Mutating a nanobody against a STAS domain-containing protein

The target is a STAS domain-containing protein: MPLHSFLTNRFLKLEGRLYSGNLSEVQFRIESALDRTPSLIVDLDPLEKIDAAGAYMLYIASENARENNKEIILFCKENEMVKLIFSFVGIPYYNKIPKNTRSNNKSVY

The starting binder is a nanobody, numbered sequentially along its chain: QLQLVESGGGLVQAGGSMRLSCAASRNVDFLISGWHRQAPGKQRELVAKILGIFTKYADSVKGRFTISRDNTKNTVYLQMNSLKVEDTAVYYCAAIEESTIKKYWGQGTQVTVSS

Here is the predicted structure of the unmutated complex.
Amino acid sequence: MPLHSFLTNRFLKLEGRLYSGNLSEVQFRIESALDRTPSLIVDLDPLEKIDAAGAYMLYIASENARENNKEIILFCKENEMVKLIFSFVGIPYYNKIPKNTRSNNKSVY
Amino acid sequence: QLQLVESGGGLVQAGGSMRLSCAASRNVDFLISGWHRQAPGKQRELVAKILGIFTKYADSVKGRFTISRDNTKNTVYLQMNSLKVEDTAVYYCAAIEESTIKKYWGQGTQVTVSS
Repeated sequence: MPLHSFLTNRFLKLEGRLYSGNLSEVQFRIESALDRTPSLIVDLDPLEKIDAAGAYMLYIASENARENNKEIILFCKENEMVKLIFSFVGIPYYNKIPKNTRSNNKSVY
Repeated sequence: QLQLVESGGGLVQAGGSMRLSCAASRNVDFLISGWHRQAPGKQRELVAKILGIFTKYADSVKGRFTISRDNTKNTVYLQMNSLKVEDTAVYYCAAIEESTIKKYWGQGTQVTVSS
């Protein structure tokens, strides 16, 4: 399946295939999403396929965002292929949405 | 039903070279392929693994061993150079099938490095 992306609030869902052949397109979609929301959750669970080049591109994008006072959270809870690839290449990802530090019980401590 | 078959093992002099091969019994796509080894009385340890163009090696074999994959995707290789007596072990091929995320092991091939 070709790559599709859907932005809802701060969630960018990636469906289909993310691989060396479409990195520029995916990078453009991420950057466009960051223009609309500077704190972006990239949901990787719907991906059918990702290769190591795709994973590394997502990591570099997340580091570049942080350097520019933006945030990309790479989220994967259930997709075993994504988890294996990210673990292989040593890219951190979240299996839970990080807690908001502003207003929740953890910030009371 | 899917089987991994190692070949290329045997006896080799220290300082020598040897190439191991691992072939799958049918044509499937593997996400990760690798080699492990088990010396007598020791636990099985990772030697090398490959995912696309990315490779990882145990520290003890870096610079001496090279993992590679045939373009046909059915065969993974381990080129072993500058062999040491400590490399003596049964070498096992392992792979994770892309579509199922199932892990498969070969039956092992003996590598013996004599001084």

Every structure and every effect on binding described here is a computed prediction, and none has been measured.

Is the binder's L31F variant predicted to bind the target more strongly than the starting design?

Prediction: No, it appears to bind far more weakly. Binder L31, in the CDR1 loop, rests against M81, L84 and I85, a hydrophobic patch on a target helix. With phenylalanine there is no reliable model of the complex, so we can only infer that a rigid ring fits this patch poorly. The starting design remains the incumbent, our best so far.

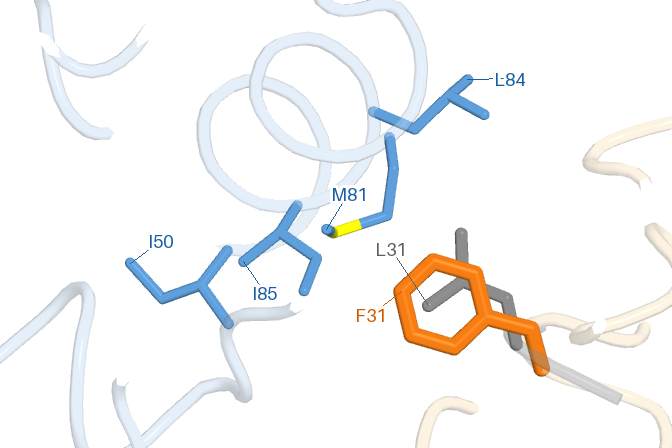
Binder mutation L31F, with the old side chain in gray, the new one in orange, and target I50, M81, L84 and I85 in blue. In every panel, a dashed line is a polar contact in that particular model; the description keeps to bonds found in a majority of the models.

With I50G, would we expect the binder to hold the target more firmly?

Prediction: No, about as firmly as before. Binder I50, in CDR2, only grazes target F88, and glycine does the same. Removing the whole side chain makes little difference, which suggests that it contributes little to the interface. The incumbent keeps I50.

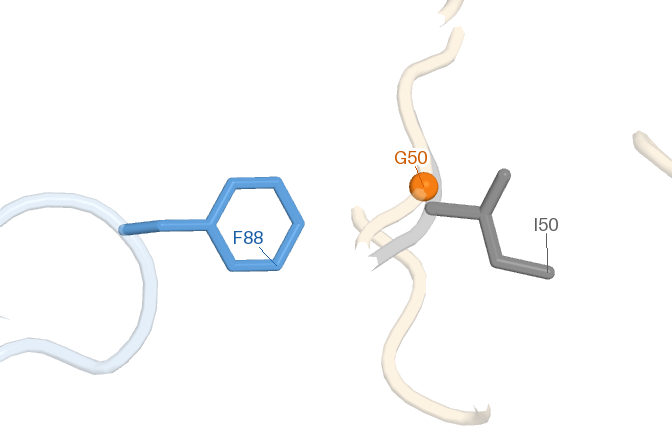
Binder mutation I50G beside target F88.

Is L31V likely to hurt the interaction with the target?

Prediction: Yes, it likely hurts it. Valine is still hydrophobic, but it is shorter than leucine and branches closer to the backbone. It may fall short of target M81, L84 and I85, although the variant's placement is too uncertain to show this. L31 stays.

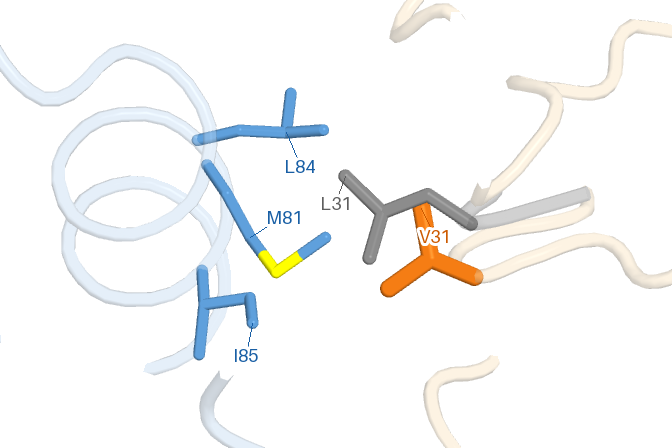
Binder mutation L31V with target M81, L84 and I85.

Is the computed effect of E98M on affinity positive, negative, or null?

Prediction: Negative, and strongly so. Binder E98, in CDR3, forms a salt bridge with target K49 and lies against target M81. Methionine could offer nonpolar contact, but it has no charge to pair with the lysine. Losing that pairing is a plausible cause, though the variant yields no dependable structure to inspect. The incumbent keeps E98.

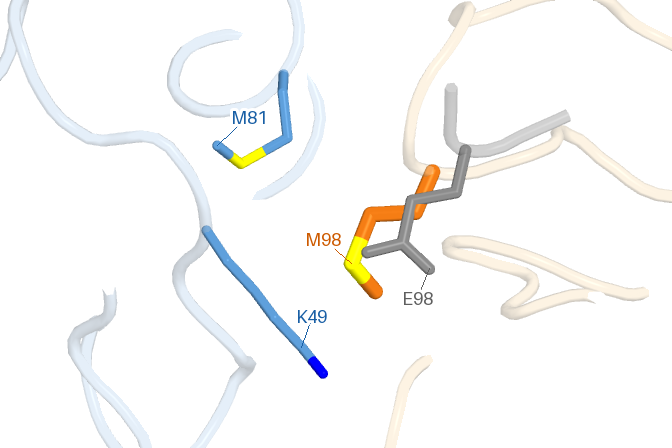
Binder mutation E98M with target K49 and M81.

How would you characterise the impact of L51D on the modelled bound state?

Prediction: The bound state is greatly destabilised. Binder L51, in CDR2, nestles among target A52, I85 and F88. The variant cannot be placed with confidence, but an aspartate in the same spot would have to shed water with only nonpolar side chains to receive its charge, which probably explains the loss. L51 is retained.

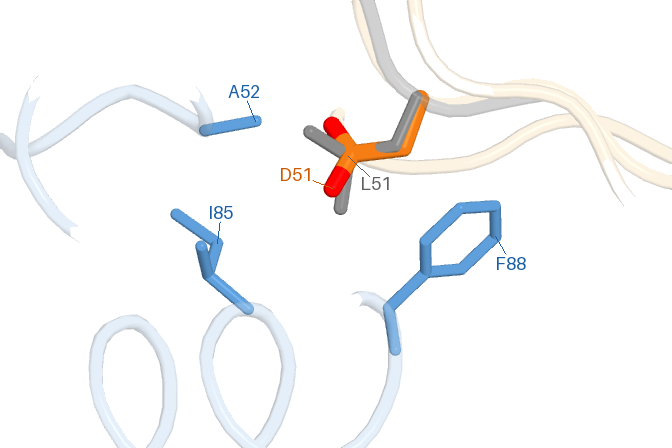
Binder mutation L51D, laid onto the earlier design's pose, with target A52, I85 and F88.

Is the L31Y variant predicted to bind more strongly than the incumbent?

Prediction: No, it appears to bind far more weakly. Leucine's fit against target M81, L84 and I85 again gives way to an uncertain complex. Both aromatic replacements cost a great deal, and the smaller valine also loses ground, so the site seems to select for size and shape as well as hydrophobicity. The incumbent is unchanged.

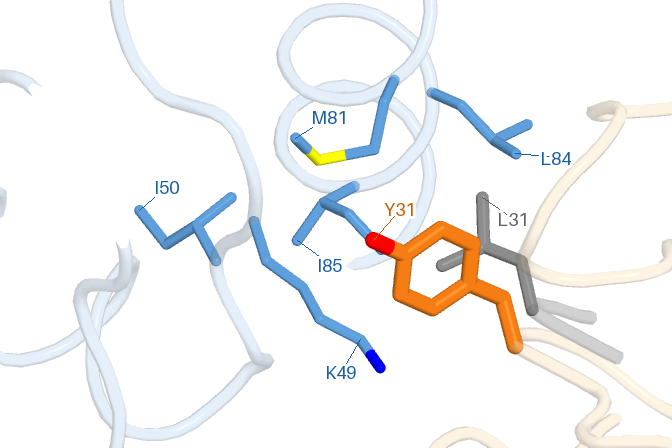
Binder mutation L31Y with target K49, I50, M81, L84 and I85.

If the binder carried I101L, would it be expected to hold on more firmly?

Prediction: Yes, more firmly. At this CDR3 position, isoleucine and leucine both lie against E80, M81 and L84 on the target helix, so the contacts alone do not explain the gain. Moving the branch one carbon outward may let the same volume settle more comfortably. The I101L variant becomes the incumbent.

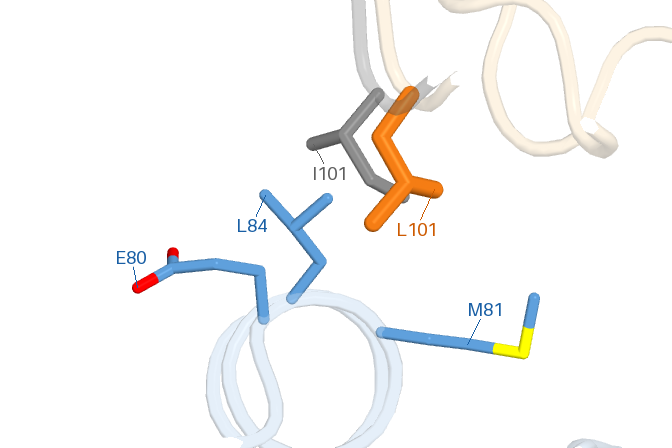
Binder mutation I101L with target E80, M81 and L84.

Could you say whether E98S is likely to hurt the interaction?

Prediction: Yes, it likely does. The salt bridge to target K49 disappears, and serine merely brushes target M81 and I85. Elsewhere, binder F30 gains contact with target Y19, K49 and D51, while binder L31 loses target I85. The new contacts apparently do not repay the losses. Taken with E98M, this round points to the value of the charge pair, and E98 stays.

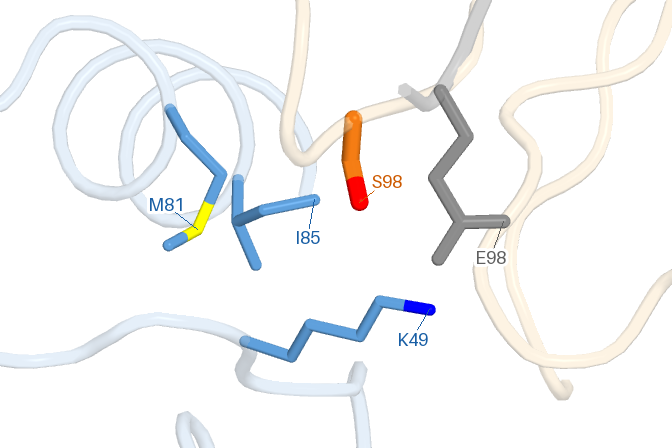
Binder mutation E98S with target K49, M81 and I85.

Is the predicted effect of L51F on affinity positive, negative, or null?

Prediction: Negative. In the incumbent, binder L51 touches target I85 and F88. Phenylalanine keeps those partners and also reaches target D51, A52 and V89, so lost contact cannot account for the result. The ring may be awkward to accommodate in these surroundings, since touching more of the target need not mean fitting it better. The incumbent keeps L51.

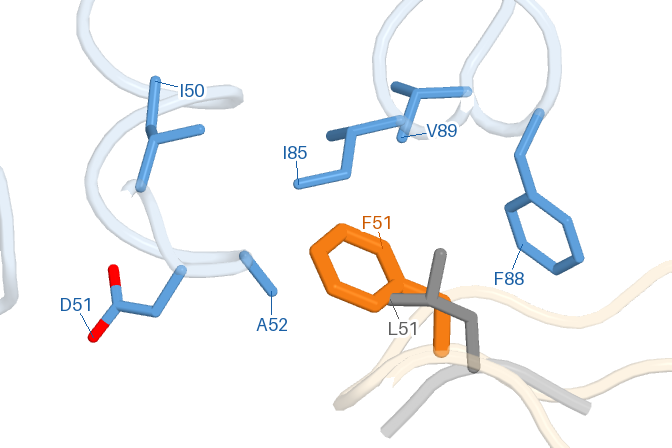
Binder mutation L51F with target I50, D51, A52, I85, F88 and V89.

What does G52E do to the modelled bound state?

Prediction: The bound state is stabilised. Binder G52, in CDR2, has no consistent contact with the target. Glutamate leans on target A52 and forms a hydrogen bond to its backbone. It also comes near the negative charge of target D51, but the new interactions seem to outweigh any repulsion. The incumbent now carries G52E/I101L.

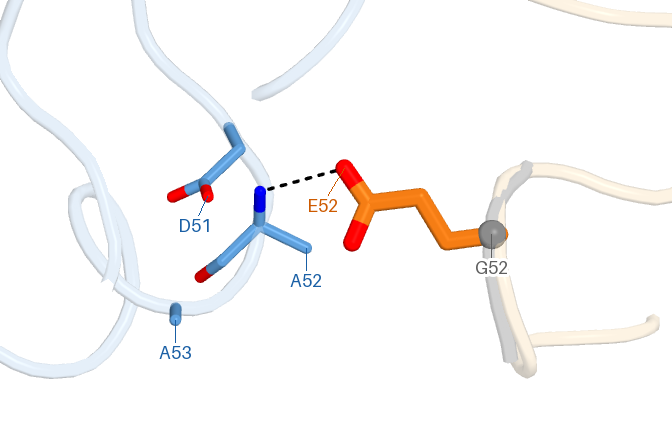
Binder mutation G52E with target D51, A52 and A53.

Is the F54P variant predicted to bind the target more strongly?

Prediction: No, it appears to bind far more weakly. Binder F54, in CDR2, lies against target A52, Y56 and F88. Proline removes the aromatic ring, restricts the backbone and lacks an amide hydrogen, so it may distort the loop. That remains an inference, as no trustworthy arrangement emerges for this variant. The mutation is dropped.

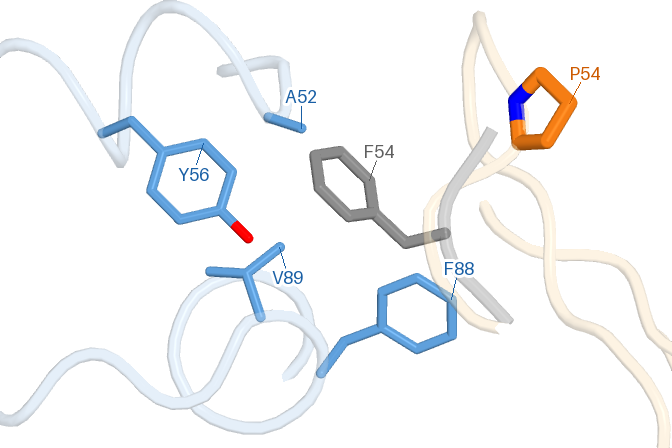
Binder mutation F54P with target A52, Y56, F88 and V89.

Would K49T in the binder be expected to give a firmer hold?

Prediction: No, a less firm one. The binder's own K49, in CDR2, rests against target F88, a reminder that lysine has a long hydrocarbon stem. Threonine still touches F88, but binder I96 in CDR3 loses its contact with target L84. The lysine may therefore help support the wider binding surface, and it stays.

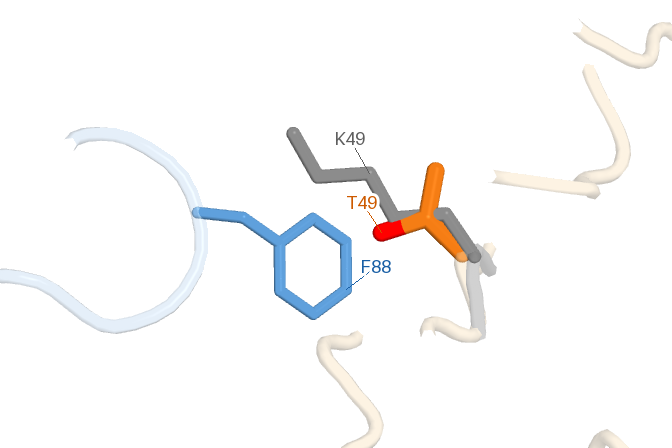
Binder mutation K49T beside target F88.

Is F54I likely to hurt the interaction with the target?

Prediction: No, it should actually help. Isoleucine keeps the contacts with target Y56 and F88 and gives up the one with target A52, which does not by itself explain a gain. A compact hydrophobic side chain may sit more easily here than the aromatic ring, without the backbone constraint of proline. The incumbent becomes G52E/F54I/I101L.

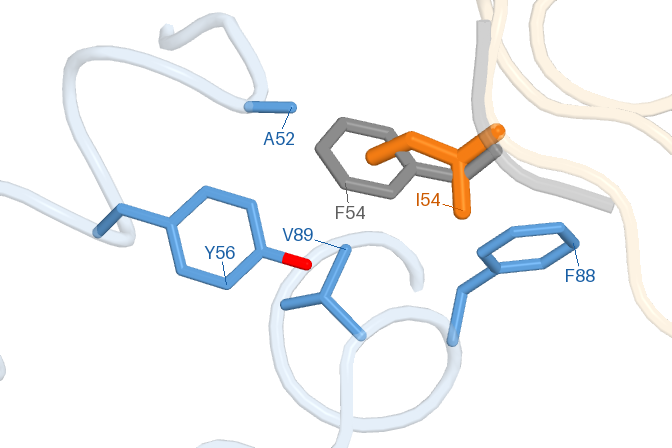
Binder mutation F54I with target A52, Y56, F88 and V89.

On this incumbent, is the computed effect of L51F on affinity positive, negative, or null?

Prediction: Null, or close to it. Phenylalanine adds target A52 and V89 to leucine's partners, I85 and F88, and binder I32 in CDR1 gains contact with target L84. The same mutation was unfavourable before G52E/F54I, so the altered loop may accommodate the ring better, though we cannot say which change is responsible. With no clear gain, L51 stays.

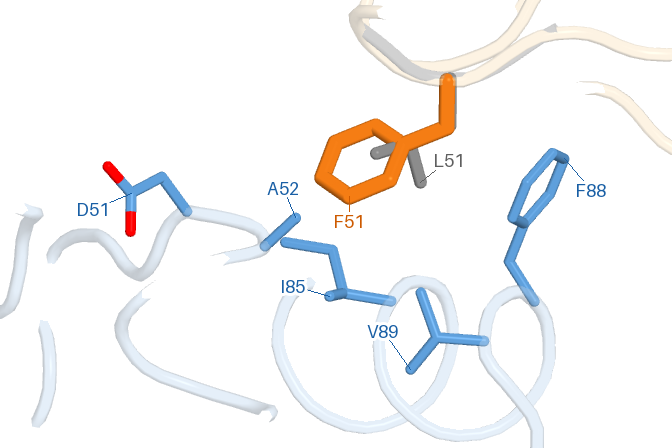
Binder mutation L51F with target D51, A52, I85, F88 and V89.

How would you describe the impact of I50L on the modelled bound state?

Prediction: The bound state is essentially unaltered. Leucine, like isoleucine, makes only glancing contact with target F88. This agrees with the I50G round and suggests that binder position 50 is tolerant, even though its neighbours on both sides are sensitive. The incumbent keeps I50.

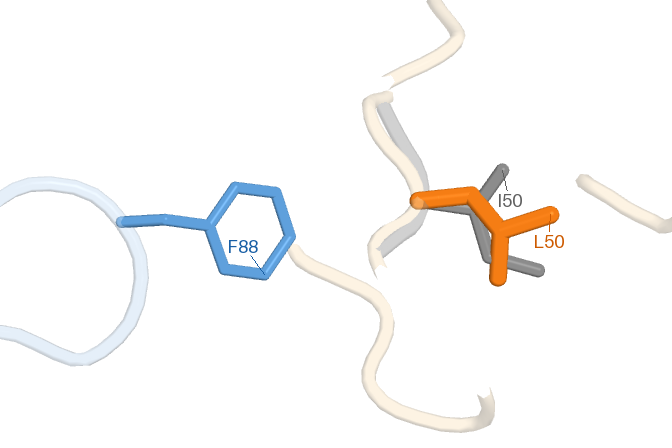
Binder mutation I50L beside target F88.

Is the E52D variant predicted to bind the target more strongly?

Prediction: No, it appears to bind more weakly. In the incumbent, binder E52 lies against target D51 and A52 and hydrogen-bonds to the A52 backbone. Aspartate preserves the charge and the hydrogen bond but loses the packing. Glutamate's extra methylene probably supplies the reach to bond and pack at once, and E52 is retained.

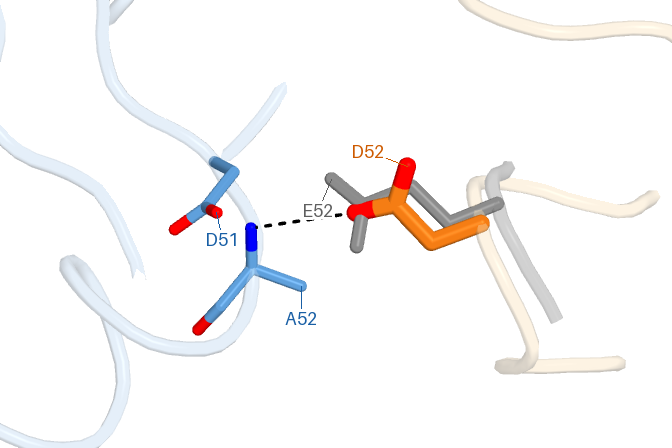
Binder mutation E52D with target D51 and A52.

The best design of the series carries G52E/F54I/I101L, has a confidently modelled interface, and is predicted to bind far better than the start: QLQLVESGGGLVQAGGSMRLSCAASRNVDFLISGWHRQAPGKQRELVAKILEIITKYADSVKGRFTISRDNTKNTVYLQMNSLKVEDTAVYYCAAIEESTLKKYWGQGTQVTVSS

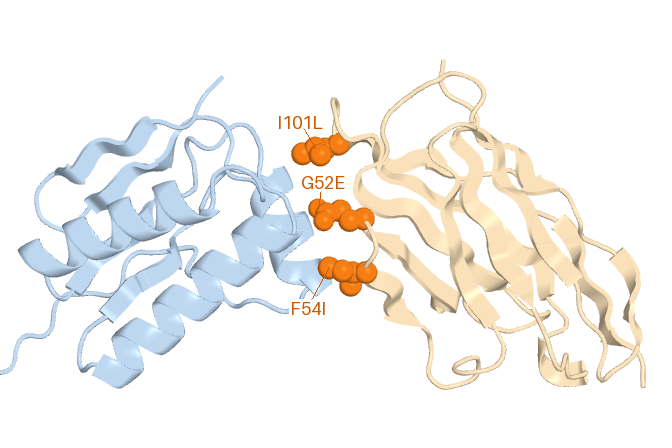
The whole final complex, with the target in pale blue, the binder in pale orange, and the side chains changed by G52E/F54I/I101L as orange spheres.

What, then, does this target want from a binder? The predictions favor medium-sized aliphatic side chains over its hydrophobic helical surface. Target F88 is the hub, surrounded by binder I32, L51 and I54 along with binder K49 and K56, and I54 also reaches target Y56. Nearby, binder L31 covers target L84 and I85, binder I96 meets L84, and binder L101 lies on target E80 and M81. Among the residues tried, leucine is favored at 31 and 101, isoleucine at 54 and lysine at 49, and nothing improves on leucine at 51. Binder I32, K56 and I96 are never mutated, so their roles rest on modelled contacts alone.

At the target's residues 49 to 52, the predictions favor glutamates on the binder: E98 to pair with target K49, and E52 to rest on target A52 and bond to its backbone. Binder position 50 appears indifferent to the changes tried. The predictions argue against aromatic rings or the shorter valine at 31, threonine at 49, a negative charge at 51, a shortened acid at 52, proline at 54 and loss of the charge at 98. Extra bulk at 51 is at best neutral, so the modelled interface seems to reward a well-fitted side chain more than a larger one.